# Reading an antibody interface on the sulfite reductase hemoprotein, one mutation at a time

## The starting design

The target is the beta-component of sulfite reductase (NADPH) hemoprotein from Gammaproteobacteria, part of an enzyme that reduces sulfite to sulfide. The binder is an antibody Fv, with a heavy chain (HC) and a light chain (LC), each numbered sequentially. Everything here is computed: a model's judgement of the interface, not a laboratory measurement, settles every answer.

Target: MWQSHVAEVGLVGKAPDRYNLHLGGNKEGTRVPKMYKENISSAQILEELDLLVEQWSQDRKADEAFGDFVIRAGVVPEVLVSKRDFHA

Starting design: VH: EVQLVESGGGLVQPGGSLRLSCAASGFTLSNYLMHWVRQAPGKGLEWVAATLASLGTSTYADSVKGRFTISADTSKNTAYLQMNSLRAEDTAVYYCARHLIFSPDWTFYWGQGTLVTVSS VL: DIQMTQSPSSLSASVGDRVTITCRASQSISNRVAWYQQKPGKAPKLLIYSASTLESGVPSRFSGSRSGTDFTLTISSLQPEDFATYYCQQDRLPLTFGQGTKVEIK

In the modelled complex, the heavy chain covers a largely greasy surface. HC Leu33, Leu52, Thr57 and Thr59 surround target Leu46, while HC Leu55 rests on target Val9 and Leu11. In the third heavy loop, HC Phe102 meets target Val53 and HC Trp106 meets target Glu54. The light chain faces acid: LC Arg32 forms salt bridges with target Asp50 and Glu54, LC Arg92 forms one with Glu54, and LC Leu93 touches Leu46.

Each step applies its mutations to the baseline, the best design so far. A variant predicted to be better becomes the new baseline; otherwise the baseline stays.

## Step 1: HC S30R, HC L33F and HC T57V

Is the trio HC S30R, L33F and T57V expected to increase the affinity of the binder for the target?

Result: No; no change is expected, and the baseline stays. HC Phe33 still covers target Leu46, as Leu33 does. HC Val57 keeps Thr57's contacts with target Ser42, Ile45 and Leu46. Residue 30 has no steady target contact in either form. The likely reason for the tie is that the new side chains preserve the same contacts.

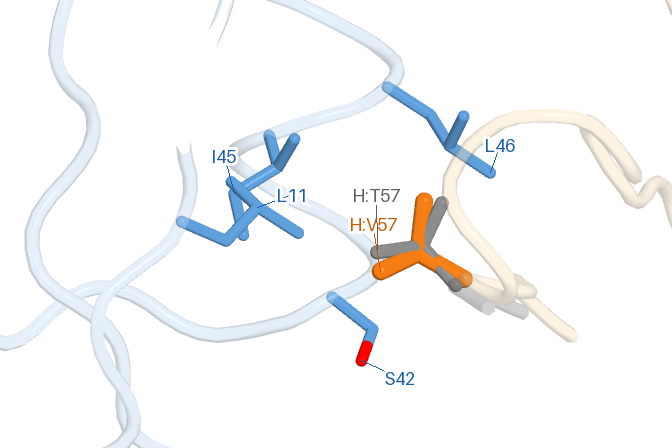
HC T57V beside target Leu11, Ser42, Ile45 and Leu46, with the old side chain in gray, the new one in orange and target residues in blue. Each close-up shows one of several predicted models, with close polar atoms joined by dashes; the text goes by what most predictions agree on, which may be fewer bonds.

## Step 2: HC S58D and HC F102Y

Is the pair HC S58D and F102Y predicted to be harmful or helpful to the complex with the target?

Result: Harmful, by a large predicted margin; the baseline stays. Before the change, HC Ser58 lightly touches target Ser42, Ala43 and Leu46, and HC Phe102 sits against Val53. The model cannot place the variant reliably, so its new contacts cannot be read. A charge at 58 and a hydroxyl at 102 may both suit these greasy neighbors poorly, but the pair does not show which matters.

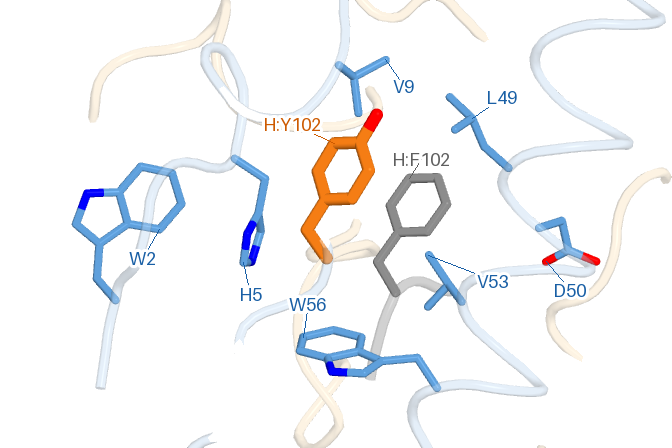
HC F102Y, with target Trp2, His5, Val9, Leu49, Asp50, Val53 and Trp56.

## Step 3: HC T57Y, HC F102I and HC P104N

Can the HC T57Y, F102I and P104N variant out-bind the running best, as predicted?

Result: No, it is predicted to fall far short, and the baseline stays. The baseline has HC Thr57 on target Ser42, Ile45 and Leu46, HC Phe102 on Val53, and HC Pro104 grazing Ser57. None of these contacts can be confirmed in the variant, whose placement is uncertain. Tyr57 is much bulkier than Thr57, and Ile102 lacks an aromatic ring; either could contribute, but the blame cannot be divided.

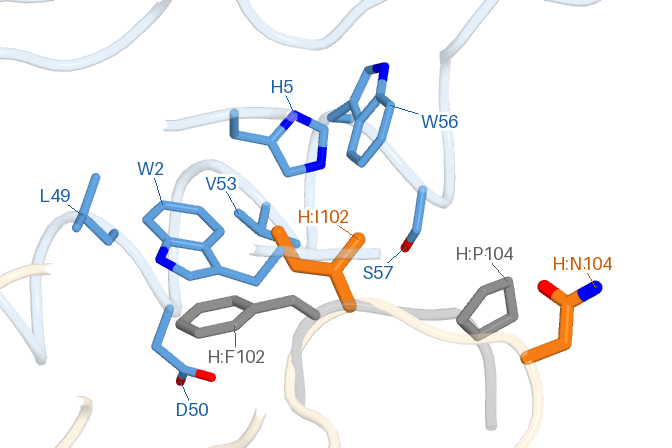
HC F102I and P104N laid onto the earlier design's pose, near target Trp2, His5, Leu49, Asp50, Val53, Trp56 and Ser57.

## Step 4: HC L55D and LC P94I

Do HC L55D and LC P94I render the binder less effective, by prediction, at binding the target?

Result: Yes, much less effective; the baseline stays. HC Leu55 begins against target Val9 and Leu11, while LC Pro94 has no steady target contact. The variant does not settle into a trustworthy arrangement. A plausible reason is that Asp55 brings a negative charge to a greasy patch, though LC P94I changes at the same time.

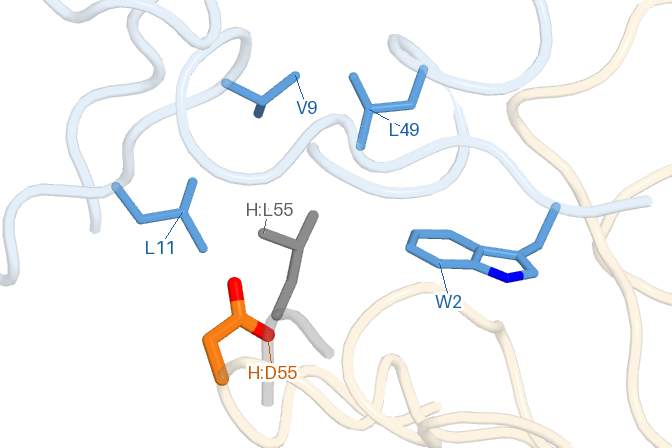
HC L55D, with target Trp2, Val9, Leu11 and Leu49.

## Step 5: HC L33V, HC L55V and HC S58D

Before I put HC L33V, L55V and S58D on the order sheet, tell me: are they predicted to hurt binding to the target?

Result: Yes, binding is predicted to suffer badly, and the baseline stays. HC Leu33 covers target Leu46, HC Leu55 covers Val9 and Leu11, and HC Ser58 skims Ser42, Ala43 and Leu46. The variant's own contacts are too uncertain to interpret. Valine is greasy but shorter than leucine, so lost reach is one possible cause; the charge at Asp58 is another.

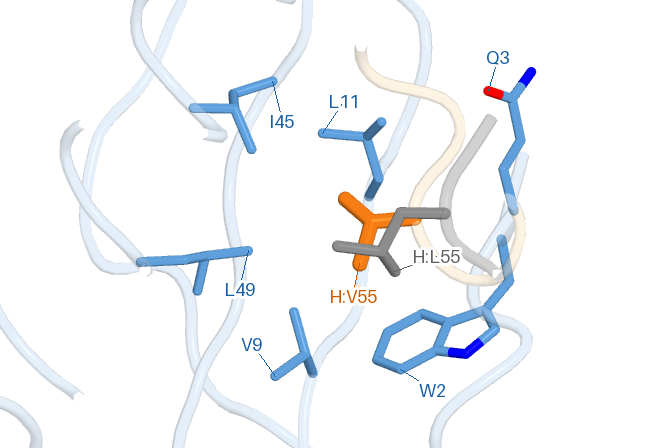
HC L55V, with target Trp2, Gln3, Val9, Leu11, Ile45 and Leu49.

## Step 6: LC R92A

Is LC R92A expected to increase the affinity of the binder for the target?

Result: No; a large decrease is expected, and the baseline stays. LC Arg92 forms a salt bridge with target Glu54, and the model finds no dependable pose once it is gone. This mutation stands alone, so the predicted loss belongs to it. The likely reason is simple: alanine has neither the charge nor the polar group to replace that link.

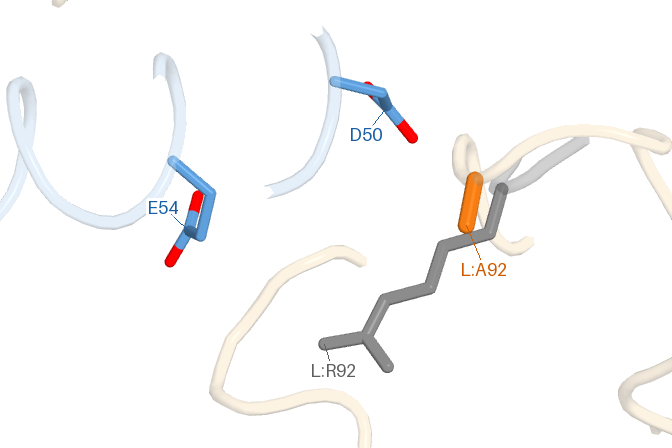
LC R92A, with target Asp50 and Glu54.

## Step 7: HC T59M and LC R92H

Is the pair HC T59M and LC R92H predicted to be harmful or helpful to the complex with the target?

Result: Neither; it is predicted to be roughly neutral, and the baseline stays. HC Met59 keeps Thr59's contacts with target Ala43 and Leu46 and adds Glu47. LC His92 gives up the salt bridge with Glu54 but hydrogen-bonds to Asp50. The backbone of HC Ser58 also gains a hydrogen bond to Ser42, and LC Leu93 now touches Asp50. It seems that a polar side chain at LC 92 can partly stand in for arginine, with these other gains perhaps helping.

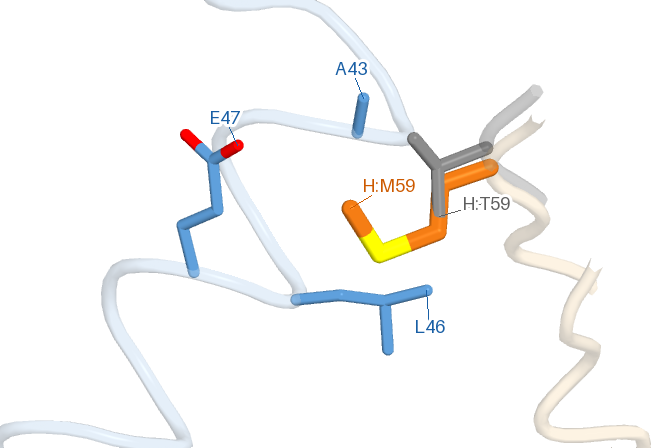
HC T59M, with target Ala43, Leu46 and Glu47.

## Step 8: HC N31S, HC I101Y and LC R92Y

Can the HC N31S, I101Y and LC R92Y variant out-bind the running best, as predicted?

Result: No, it is predicted to fall plainly short, and the baseline stays. There are gains: HC Tyr101 reaches target Asp50, and HC Ser31 brushes Trp2 and Gln3. LC Tyr92 still hydrogen-bonds to Glu54, but the salt bridge is gone, and HC Leu33 loses Leu46. Tyrosine's lack of positive charge beside an acid may explain part of the drop.

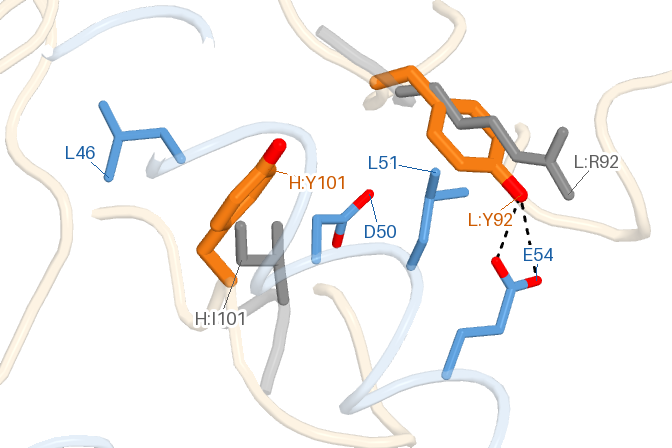
LC R92Y and HC I101Y, with target Leu46, Asp50, Leu51 and Glu54.

## Step 9: LC R32M and LC P94V

Do LC R32M and P94V render the binder less effective, by prediction, at binding the target?

Result: Yes, much less effective; the baseline stays. LC Arg32 forms salt bridges with target Asp50 and Glu54, whereas LC Pro94 makes no steady contact. The variant's position is left unresolved. Uncharged methionine cannot replace those salt bridges, which is a likely cause, though LC P94V is not ruled out.

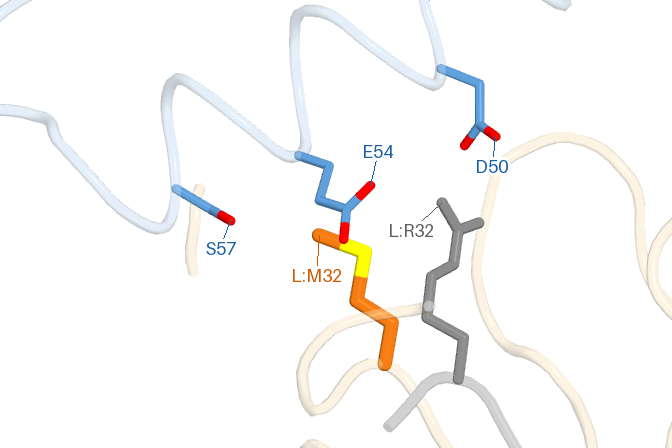
LC R32M, with target Asp50, Glu54 and Ser57.

## Step 10: HC L33F, LC R92V and LC P94R

Before I put HC L33F, LC R92V and LC P94R on the order sheet, tell me: are they predicted to hurt binding to the target?

Result: Yes, binding is predicted to suffer badly, and the baseline stays. The starting contacts are HC Leu33 on target Leu46 and the LC Arg92 salt bridge with Glu54. No reliable set replaces them. Valine cannot make a salt bridge, and the new arginine at LC 94 evidently does not compensate, although the three effects remain entangled.

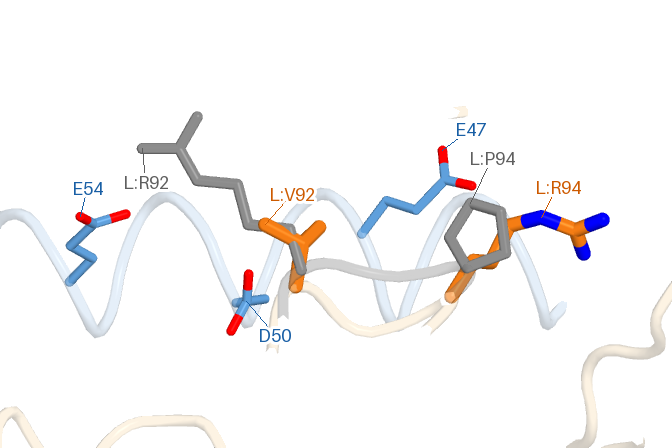
LC R92V and P94R laid onto the earlier design's pose, near target Glu47, Asp50 and Glu54.

## Step 11: HC T57V and HC L100D

Is the pair HC T57V and L100D expected to increase the affinity of the binder for the target?

Result: Yes, an increase is expected, and both mutations join the baseline. HC Val57 stays on target Ser42 and Leu46 but loses Ile45. HC residue 100 has no steady target contact as either leucine or aspartate. The contacts therefore do not explain the gain, and the pair does not reveal which mutation brings it.

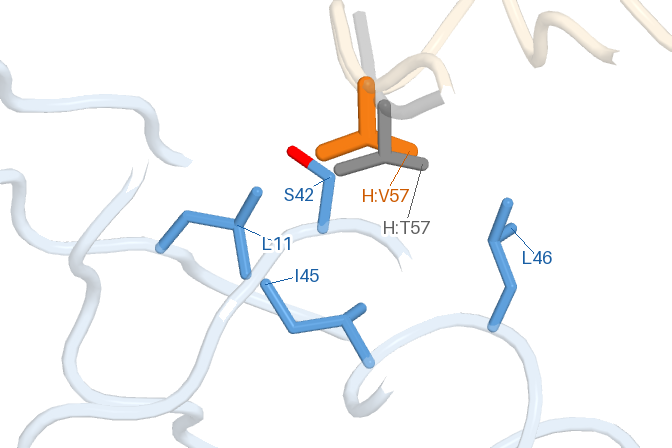
HC T57V, with target Leu11, Ser42, Ile45 and Leu46.

## Step 12: LC D91S

Is LC D91S predicted to be harmful or helpful to the complex with the target?

Result: Helpful, by prediction, and LC Ser91 joins the baseline. LC Asp91 has no steady target contact; Ser91 lightly touches target Asp50, and LC Ser30 gains a hydrogen bond to Gln58. The mutation is alone, so the predicted gain is its own. Removing a negative charge near the target's acidic Asp50 and Glu54 probably eases repulsion.

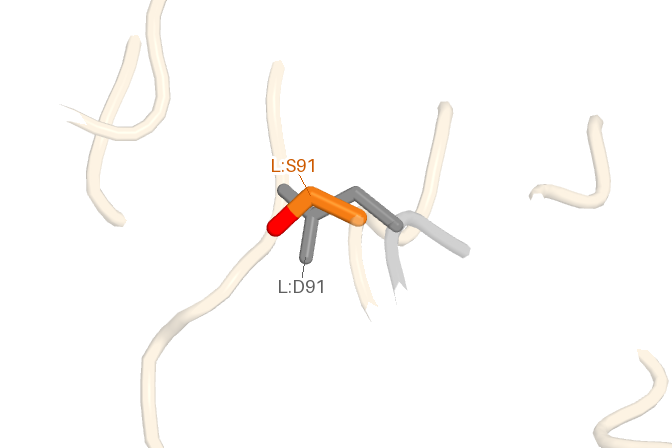
LC D91S, with no target residue close enough to be drawn.

## Step 13: HC S54D and LC S91G

Can the HC S54D and LC S91G variant out-bind the running best, as predicted?

Result: No, it is predicted to fall plainly short, and the baseline stays. HC Asp54 makes a fuller contact with target Val6 than Ser54 does, and LC Gly91 still grazes Asp50. Meanwhile, LC Arg92 loses its contact with Leu51. A charged side chain is a poor match for greasy Val6, which may matter more than the added contact.

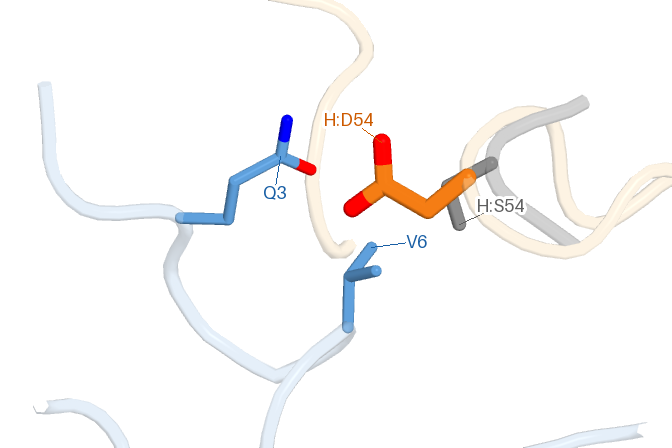
HC S54D, with target Gln3 and Val6.

## Step 14: HC I101F, HC W106F and HC T107R

Do HC I101F, W106F and T107R render the binder less effective, by prediction, at binding the target?

Result: No, more effective; all three join the baseline. HC Ile101 only skims target Leu46, Leu49, Asp50 and Val53, whereas Phe101 sits firmly on the last three. HC Phe106 trades Glu54 for Val53 and Ser57. HC Pro104 gains Trp56 and Arg60, and LC Ser30 gains Glu54, while LC Arg92 loses Leu51. HC Arg107 has no steady contact. The larger aromatic side chain at 101 plausibly helps, but the trio shares the credit.

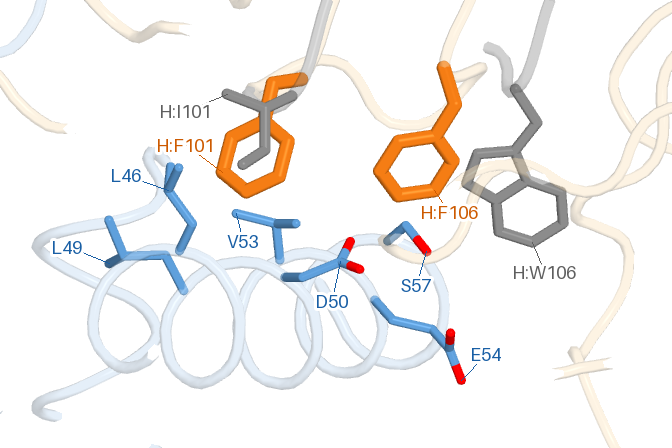
HC I101F and W106F, with target Leu46, Leu49, Asp50, Val53, Glu54 and Ser57.

## Step 15: HC L55F, HC G56F and HC F102I

Before I put HC L55F, G56F and F102I on the order sheet, tell me: are they predicted to hurt binding to the target?

Result: Yes, binding is predicted to suffer plainly, and the baseline stays. HC Phe55 keeps target Val9 and Leu11 and adds Val6, while Phe56 merely grazes Tyr19 and Ser42, as Gly56 does. In the current baseline HC Phe102 covers Val6, Val9, Val53 and Phe66; Ile102 keeps only the last two. Nearby, HC Val57 swaps Ile45 for Tyr19, and HC Phe101 swaps Val53 for Leu46. The smaller, non-aromatic side chain at 102 may explain some of the loss.

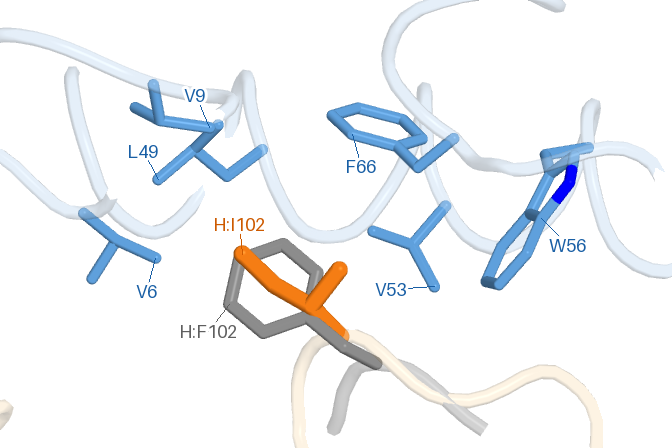
HC F102I, with target Val6, Val9, Leu49, Val53, Trp56 and Phe66.

## Step 16: HC N31G, HC S54K and HC F102L

Is the trio HC N31G, S54K and F102L expected to increase the affinity of the binder for the target?

Result: No; a plain decrease is expected, and the baseline stays. HC Asn31 touches target His5, and Gly31 does not. HC Lys54 gains Val6, but Leu102 only grazes Val6, Val53 and Trp56. HC Leu55 also gains Val6, Phe106 gains Glu54, and Phe101 trades Val53 for Leu46, while Val57 loses Ile45. Glycine has no side chain to reach His5, and leucine fills less space than phenylalanine; either may contribute.

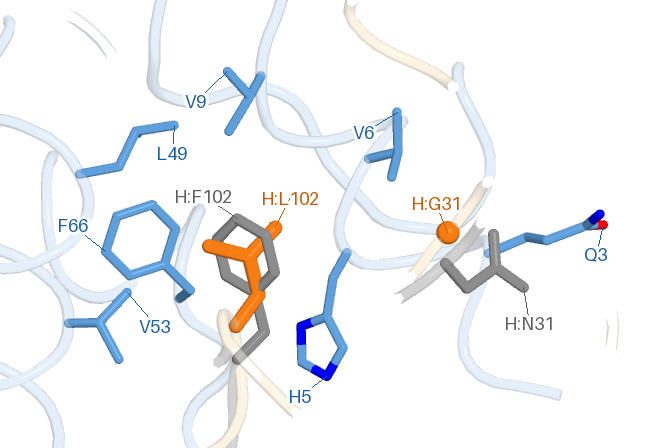
HC F102L and N31G, with target Gln3, His5, Val6, Val9, Leu49, Val53 and Phe66.

## Step 17: HC S30D and LC L93I

Is the pair HC S30D and LC L93I predicted to be harmful or helpful to the complex with the target?

Result: Neither; it is predicted to be roughly neutral, and the baseline stays. HC Ser30 only brushes target Gln3, and Asp30 loses even that. LC Ile93 keeps its backbone hydrogen bond to Asp50 but shifts its side-chain contact from Leu46 to Asp50. HC Val57 loses Ile45. Ile93 is as greasy as Leu93 and similar in size, which may be why little changes.

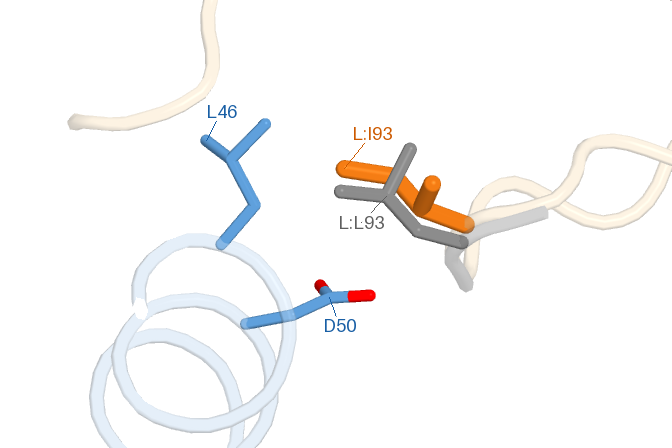
LC L93I, with target Leu46 and Asp50.

## The final design

The best design overall is the baseline set in step 14. It carries HC T57V, L100D, I101F, W106F and T107R, with LC D91S, and is predicted to bind far better than the start.

Final design: VH: EVQLVESGGGLVQPGGSLRLSCAASGFTLSNYLMHWVRQAPGKGLEWVAATLASLGVSTYADSVKGRFTISADTSKNTAYLQMNSLRAEDTAVYYCARHDFFSPDFRFYWGQGTLVTVSS VL: DIQMTQSPSSLSASVGDRVTITCRASQSISNRVAWYQQKPGKAPKLLIYSASTLESGVPSRFSGSRSGTDFTLTISSLQPEDFATYYCQQSRLPLTFGQGTKVEIK

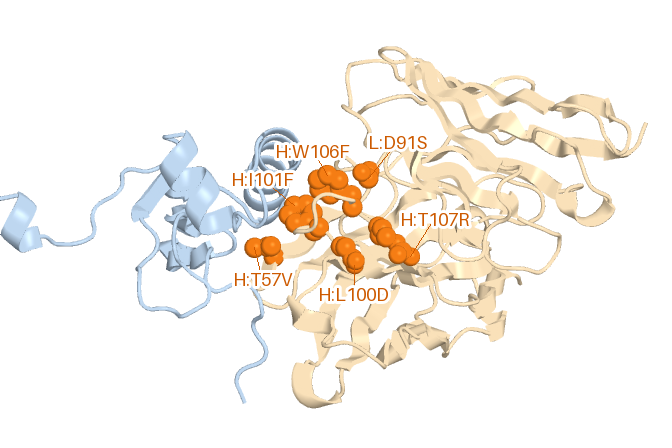
The whole final complex, target in pale blue and binder in pale orange, with side chains that differ from the start as orange spheres.

## What this target wants from a binder

The predictions favor two kinds of chemistry side by side. Against the target's greasy surface (Val6, Val9, Leu11, Leu46, Val53 and Phe66), they favor hydrophobic side chains from the heavy chain. Phe102 is the clearest case: tyrosine, isoleucine and leucine there all appear in losing variants, though always in company. Leu55 follows the same pattern with aspartate, valine and phenylalanine. At 57, valine is tolerated and later forms part of a gain, while bulky tyrosine appears only in a loss. Phenylalanine at 101 and 106 belongs to a winning trio.

Against target Asp50 and Glu54, the predictions favor positive or polar light-chain side chains. Arg92 has the firmest evidence, since alanine alone is costly; histidine ties in company, while tyrosine and valine sit in losing sets. Arg32 probably plays a similar role, but its only test is shared. At LC 91, serine alone improves on aspartate, so a negative charge there is best avoided.

Other warnings are softer. Aspartate at HC 58, a charge at HC 54 and replacements for LC Pro94 occur only in losing combinations, so each needs testing alone. HC 30, HC 59 and LC 93 appear more forgiving, having changed in variants predicted to tie.